# Nanobody mutations against an MGMT family protein

Target, an MGMT family protein: MVLAERMLEMVRSVPAGRVVSYGDIAAAAGSPSARLAGTVLSALADDSVPWHRVVKADGRFAAHLADTQTALLRAEGVWVEDGRVVPLTRFRHRFDG

Starting nanobody, numbered sequentially along the chain: QVQLQESGGGLVQAGGSLKLSCTASGLRFSAVSVGWFRQIARKKREFVASIDHTGTTTNYLDSVKGRFIISRDDAKNTLYLQMNSLKPEDTAVYYCAAAFAAVDEFVERDIAYWGQGTQVTVSS

Backbone model:
């Protein structure tokens, strides 16, 4: 599916030490659905996809991912408090396309 | 790369049974609804059966209810269709299909991935 592949491509483009929201991924790929972006990552992301750089709109993590995502983001120098990137604006990546 | 591979098709006499399998790679079954469509010669591809991502909700084409049983084994990334009491009108190419769980309906336009198809031929 072209849309799902575009979403994964957008995630792969997020540099280490930066984050985007599920809504950012959806919009960049041409979809209004942050929920679809989350489902696409859940279904398709493998070890080569930096899924840990994708967060909720407020910078929080999905609860089942929080411990792993915290460790991965901190290793990249991202500030994380209680399963949330704080401040989100410091670390937010903007897509240029 | 996502692949859906069907197997188990073939020639069977009316009243017989076949079990189709579809194995997925590159796709976590827990995030998708999966199902079967079929294409009878010179007709539009039609829905046969689906099972949601949790395995709790199944739907069937009315003409196959009671004869076909869909199931999934997420540990093996495999979808099954047990086809019993087969009739000549069940002759078709059967396609495995997957849709992301975020999509509310299991309809052809919303299918994200298709298999290549496996031929089922039911002789009278």
């Amino acid at each position: 599916m072209v849309l799902a592949e575009r979403m994964l491509e957008m995630v792969r483009s997020v540099p280490a030490g930066r984050v985007v929201s599920y809504g950012d991924i959806a919009a960049a790929a041409g979809s209004p659905s942050a929920r679809l972006a989350g489902t696409v990552l859940s279904a398709l992301a493998d070890d080569s996809v930096p899924w840990h750089r994708v967060v909720k709109a407020d910078g929080r993590f999905a609860a089942h991912l929080a411990d792993t995502q915290t460790a991965l983001l901190r290793a990249e120098g991202v500030w994380v408090e209680d399963g949330r990137v704080v401040p989100l604006t410091r670390f937010r990546h903007r897509f240029d396309g | 790369q996502v692949q859906l591979q069907e197997s188990g098709g073939g020639l069977v006499q009316a009243g017989g049974s076949l079990k189709l399998s579809c194995t997925a790679s590159g796709l976590r079954f827990s995030a998708v609804s999966v199902g079967w469509f079929r294409q009878i010669a010179r007709k539009k591809r039609e829905f046969v059966a689906s099972i949601d991502h949790t395995g709790t909700t199944t739907n069937y084409l009315d003409s196959v209810k009671g004869r076909f049983i869909i199931s999934r084994d997420d540990a093996k990334n495999t979808l099954y269709l047990q086809m019993n009491s087969l009739k000549p009108e069940d002759t078709a190419v059967y396609y495995c299909a997957a849709a992301f769980a975020a999509v509310d309906e299991f309809v052809e336009r919303d299918i994200a991935y298709w298999g290549q198809g496996t031929q089922v031929t039911v002789s009278s």

All structures and changes in binding described here are computed predictions, unconfirmed by measurement.

1. Do R28W, A102F and Y113M together tend to improve or spoil predicted binding? They spoil it badly, so the starting design stays. The binder's R28, in CDR1, originally hydrogen-bonds to the backbone of target S42, A43 and A45. In CDR3, A102 fits against target R35, L36 and T39, while Y113 only grazes the surface. The mutant cannot be placed reliably. Lost arginine bonds or crowding at 102 could be responsible.

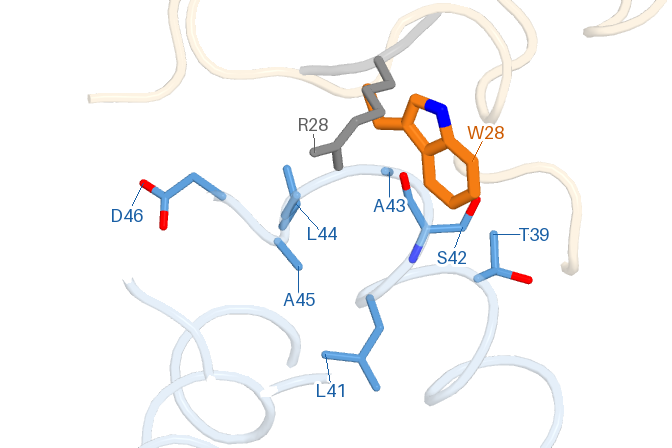
R28W laid onto the earlier pose near target S42, A43 and A45, with the old side chain gray, the new one orange and target residues blue. The close-ups each come from a single predicted structure, whose polar contacts are dashed; the text goes by what most predictions agree on, which may be fewer bonds.

2. Do L27F and A101D make the binder less effective in the predictions? Yes, far less, and both are dropped. The binder's L27 rests on target A43, and A101 lightly touches target R35 and T39. Aspartate might seem a natural partner for R35, but no dependable complex emerges. The ring at 27 may be too bulky, or the charge at 101 poorly placed.

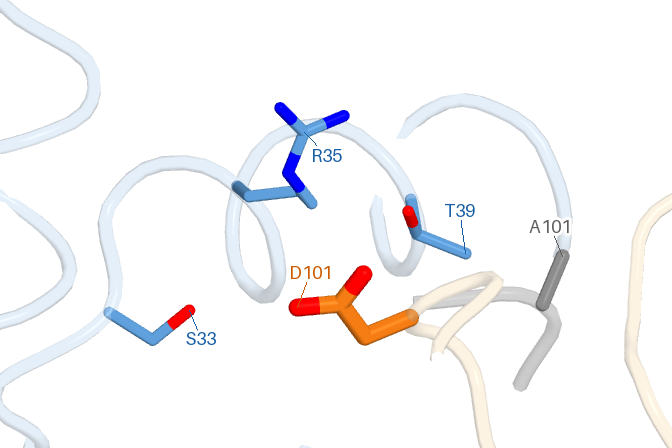
A101D beside target R35 and T39.

3. Would ordering L27I with A101T be expected to give a better binder? Yes, and this becomes the best design so far. Binder residue 27 stays hydrophobic but shifts from target A43 to L44, perhaps a better seat for its new branching. T101 makes no lasting contact, and neighbouring A102 loses its hold on target R35 and L36. The contacts therefore do not readily explain the gain.

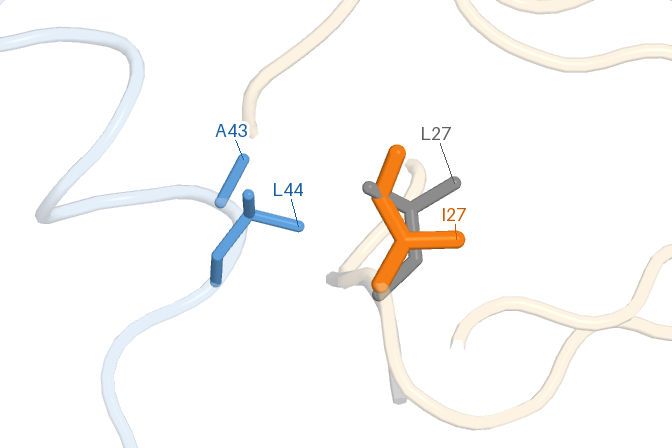
L27I beside target A43 and L44.

4. Are I27P, A31R and V32T predicted to help or harm binding? They harm it greatly and are discarded. Before these CDR1 mutations, I27 lies against target L44, A31 against target S42 and A43, and V32 just reaches A43. Afterwards the binder's position is uncertain. Proline could distort the loop next to R28, although the three effects cannot be separated.

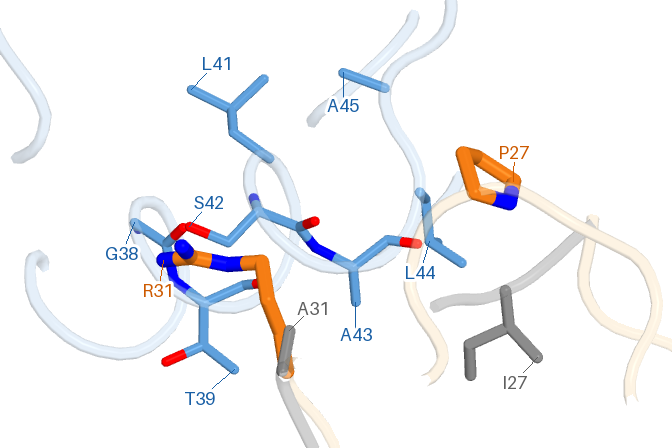
A31R and I27P laid onto the earlier pose near target S42, A43 and L44.

5. Do I27L, H53D and T101A weaken predicted binding? Yes, so I27 and T101 stay. This mutant is the starting design plus D53 in CDR2, which, like H53, has no steady contact with the target. A101 gains a backbone hydrogen bond to target R35, and A102 again meets R35 and L36, but L27 only skims target A43 and L44. Firm packing at 27 may matter more than the recovered contacts.

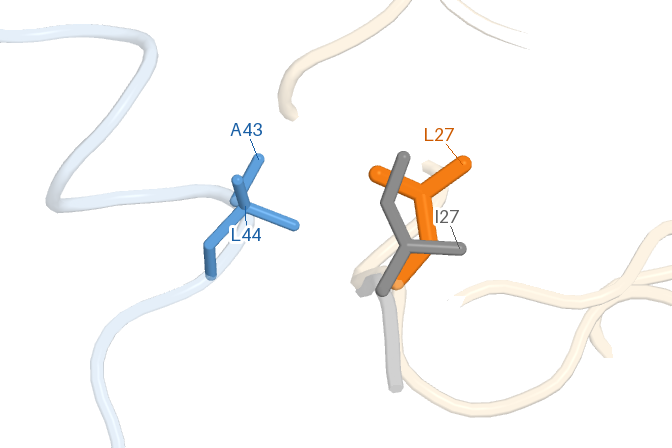
I27L beside target A43 and L44.

6. Should G26F with R28Y give a better binder, according to the model? No, a much worse one, with no trustworthy placement, and neither is kept. The binder's G26 sits at the edge of target A43 and L44, where a ring may not fit. Tyrosine at 28 probably cannot reproduce arginine's bonds to the backbone of target S42 and A45.

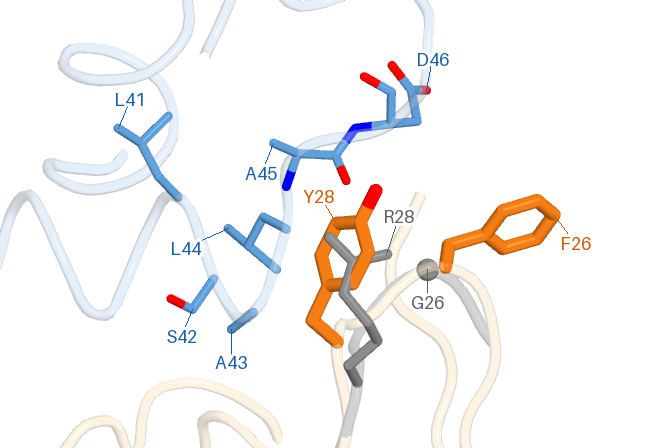
R28Y and G26F laid onto the earlier pose near target S42 to A45.

7. Which way do R28S, F100K and Y113F move predicted binding? Sharply down, leaving the best design so far unchanged. The binder's F100, in CDR3, covers a largely hydrophobic patch formed by target A4, L36, T39, V40 and L44, while Y113 brushes its edge. The mutant finds no convincing fit. Lysine would bring charge into that patch, and serine is probably too short to replace R28.

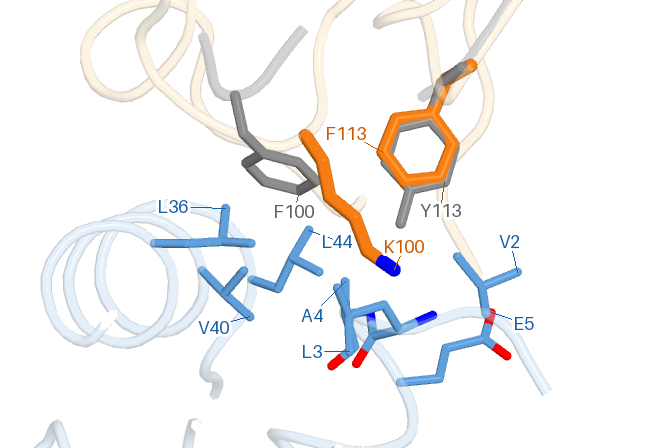
F100K and Y113F laid onto the earlier pose near target A4, L36, V40 and L44.

8. Is the binder predicted to be less effective with R28Y, F100V and Y113F? Yes, far less, and all three are rejected. Valine keeps binder position 100 hydrophobic but would cover less of the patch around target L36 and V40. R28's side-chain bonds are also given up, along with the hydroxyl of the peripheral Y113. With no reliable complex, the blame cannot be divided.

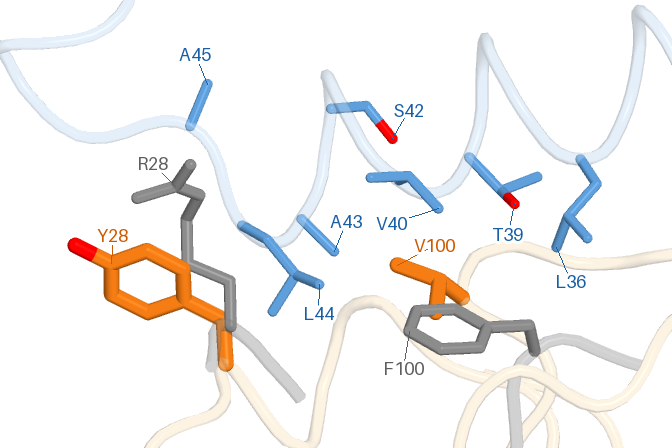
F100V and R28Y with target L36, V40, S42 and A45.

9. Would A31R with S33N be expected to yield a better binder? Yes, and both CDR1 mutations carry forward. R31 keeps alanine's packing on target S42 and A43 and adds a hydrogen bond to S42, a plausible benefit of a long, polar side chain. Binder residue 33 has no steady contact either way. Elsewhere, I27 gains target A43, and the backbones of T101 and A102 bond to target R35. Since R31 is accommodated here, mutant 4 more likely suffered from I27P or V32T.

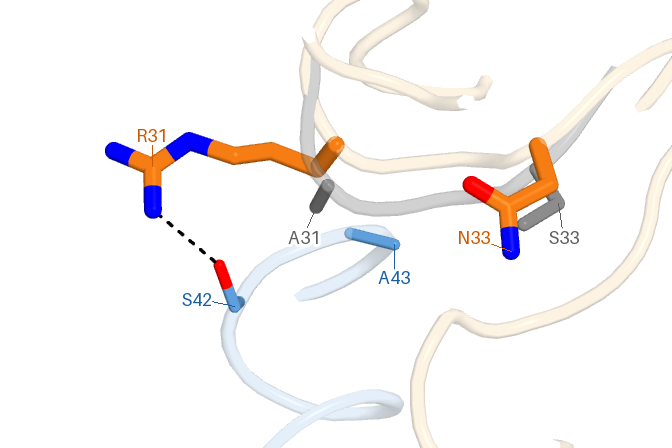
A31R and S33N with target S42 and A43.

10. Do V32F and T101P tend to improve or spoil modelled binding? They spoil it severely and are set aside. The binder's V32 only grazes target A43, while T101 bonds through its backbone to target R35. The mutant has no dependable position on the target. Proline may bend CDR3 away from that bond, or phenylalanine may crowd CDR1.

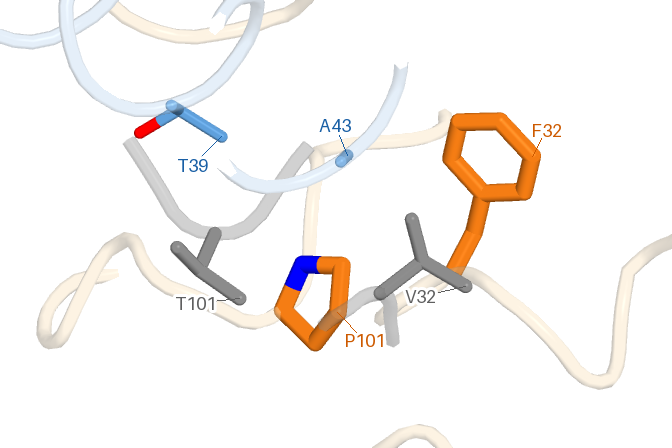
T101P and V32F near target T39 and A43.

11. Do R28L and R31L render the binder less effective in the model? Yes, much less, so both arginines remain. Their side chains hydrogen-bond to target S42, and R28 also reaches the backbone of target A45. Leucine can pack but has no side-chain donor, which may explain why the mutant cannot be placed with confidence.

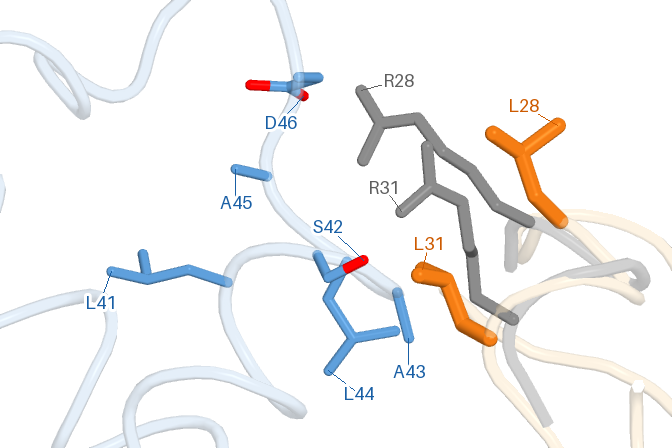
R28L and R31L laid onto the earlier pose near target S42, A43 and A45.

12. Would ordering G26D, R31F and F100G give a better predicted binder? No, a far worse one, and none is retained. The mutations put a charge near target L44, remove R31's bond to target S42, and strip away the binder ring that covers the hydrophobic patch. No credible complex results. Emptying position 100 seems especially costly, though it is not tested alone.

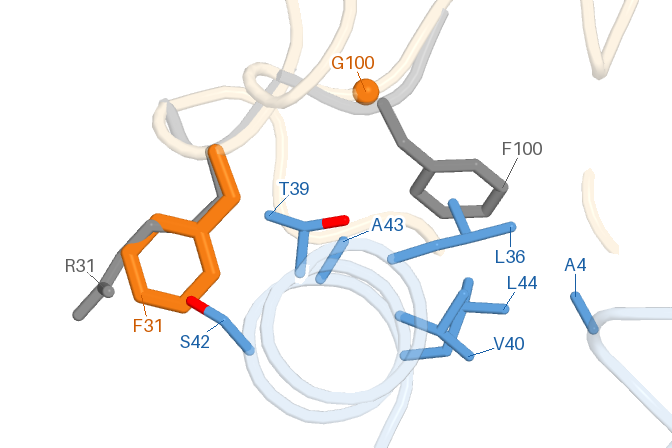
F100G and R31F laid onto the earlier pose near target L36, V40, S42 and A43.

13. What do R31E and F100Y do to predicted binding? They damage it heavily, and the best design so far stands. Glutamate reverses the binder's charge beside target S42 and A43. Tyrosine keeps the ring at 100 but adds a hydroxyl that may be hard to bury among target A4, L36, V40 and L44. Either could account for the mutant's uncertain placement.

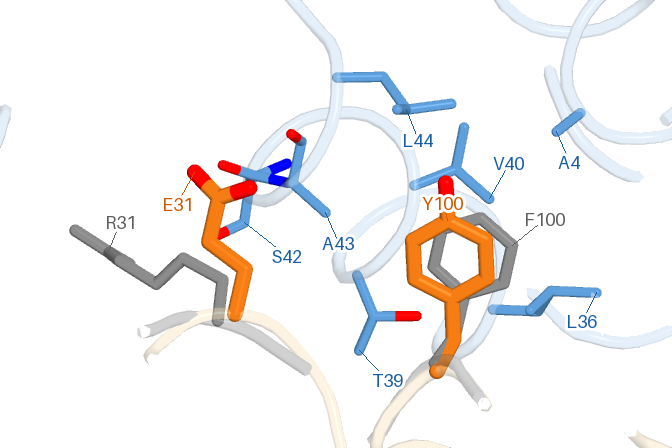
F100Y and R31E laid onto the earlier pose near target A4, V40, S42 and L44.

14. Is the binder expected to be less effective with R28Q and A102G? Yes, far less, so neither is adopted, and no reliable fit is found. Glutamine can donate hydrogen bonds but is shorter than R28 and uncharged, so it may not bridge target S42 and A45. Glycine removes the binder methyl group near target R35, L36 and T39 and may loosen CDR3.

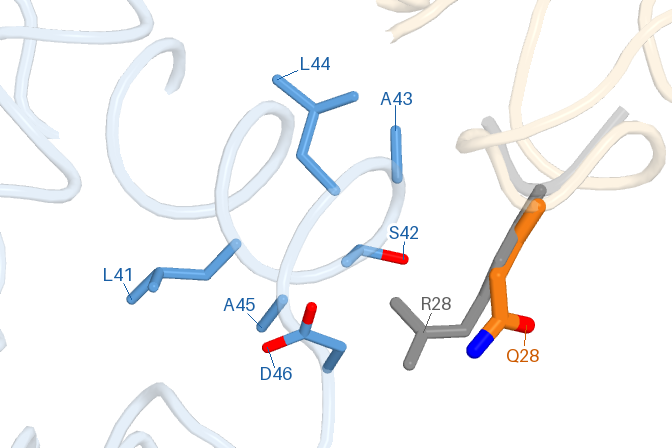
R28Q near target S42, A43 and A45.

15. Would R31N with T101P make a better binder in the predictions? No, a much worse one, and both are left behind. Asparagine may fall short of R31's bond to target S42, while proline may disturb T101's backbone bond to target R35. As in mutant 10, the complex is poorly defined, which casts suspicion on the shared proline without isolating it.

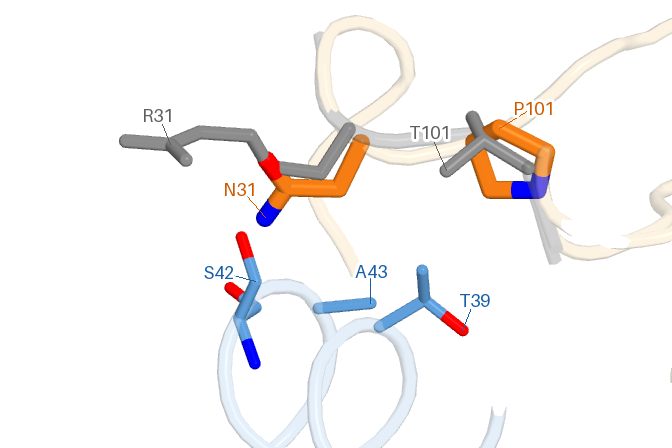
R31N and T101P laid onto the earlier pose near target T39, S42 and A43.

16. Do R28P and F100I tend to help or hurt computed binding? They hurt it greatly and are not kept. Proline lacks both R28's long side chain and its backbone NH, threatening the bonds to target S42, A43 and A45. Isoleucine is hydrophobic but lacks the broad face that F100 lays across target L36 to L44. The model cannot settle on a binding position.

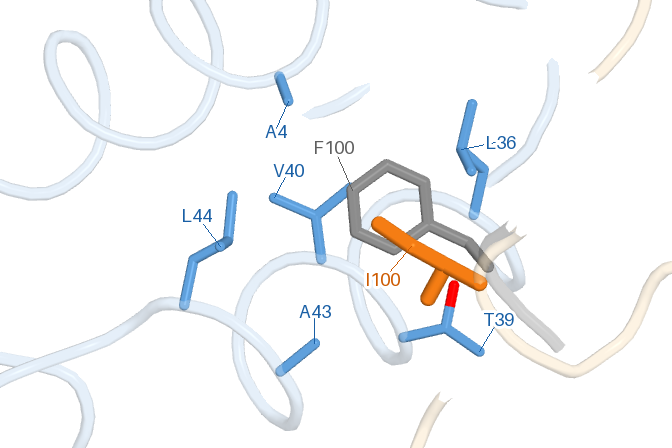
F100I laid onto the earlier pose near target A4, L36, V40 and L44.

17. Do V34L, V103F and D110N render the binder less effective in the predictions? No, more effective, and all three are kept. None of the original residues holds steady contact with the target, nor do L34 in CDR1 and N110 in CDR3. F103, however, now packs on target L36. The binder's Y113 also settles against target L44, while I27 loses A43. Wider hydrophobic coverage is a plausible cause, though indirect effects from L34 or N110 remain possible.

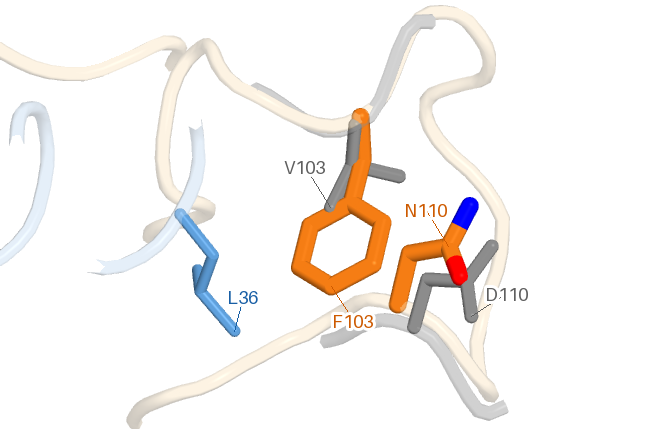
V103F and D110N with target L36.

The best design overall is mutant 17, which carries L27I, A31R, S33N, V34L, A101T, V103F and D110N. It has a confidently modelled interface and is predicted to bind far better than the starting design.

Its sequence is: QVQLQESGGGLVQAGGSLKLSCTASGIRFSRVNLGWFRQIARKKREFVASIDHTGTTTNYLDSVKGRFIISRDDAKNTLYLQMNSLKPEDTAVYYCAAAFTAFDEFVERNIAYWGQGTQVTVSS

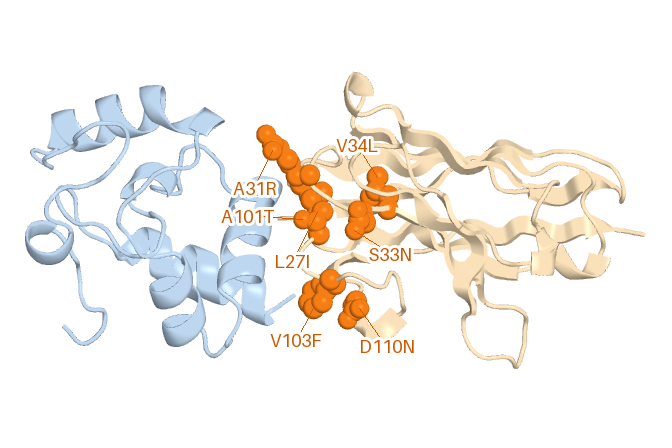
The whole final complex, with the target pale blue, the binder pale orange and side chains that differ from the start as orange spheres.

For this target, the predictions favor a hydrophobic centre with polar contacts on either side. The binder's F100 supplies the centre, covering target M1, A4, L36, T39, V40, A43 and L44. Around it, I27 and Y113 meet target L44, A112 meets M1, and the small A102 and aromatic F103 meet L36. On one side, R28 bonds to the backbone of target S42, A43 and A45, while R31 packs on S42 and A43, although its earlier hydrogen bond is not seen in the final model. On the other, target R35 takes a backbone bond from T101 and a salt bridge from D104.

The predictions argue against replacing R28 or F100, even with similar residues, or giving up R31 once it is in place. They also disfavor proline at binder positions 27, 28 and 101, and bulky rings at 26, 27, 32 and 102. Every mutant combines several mutations, so these preferences are inferred from groups rather than established one residue at a time.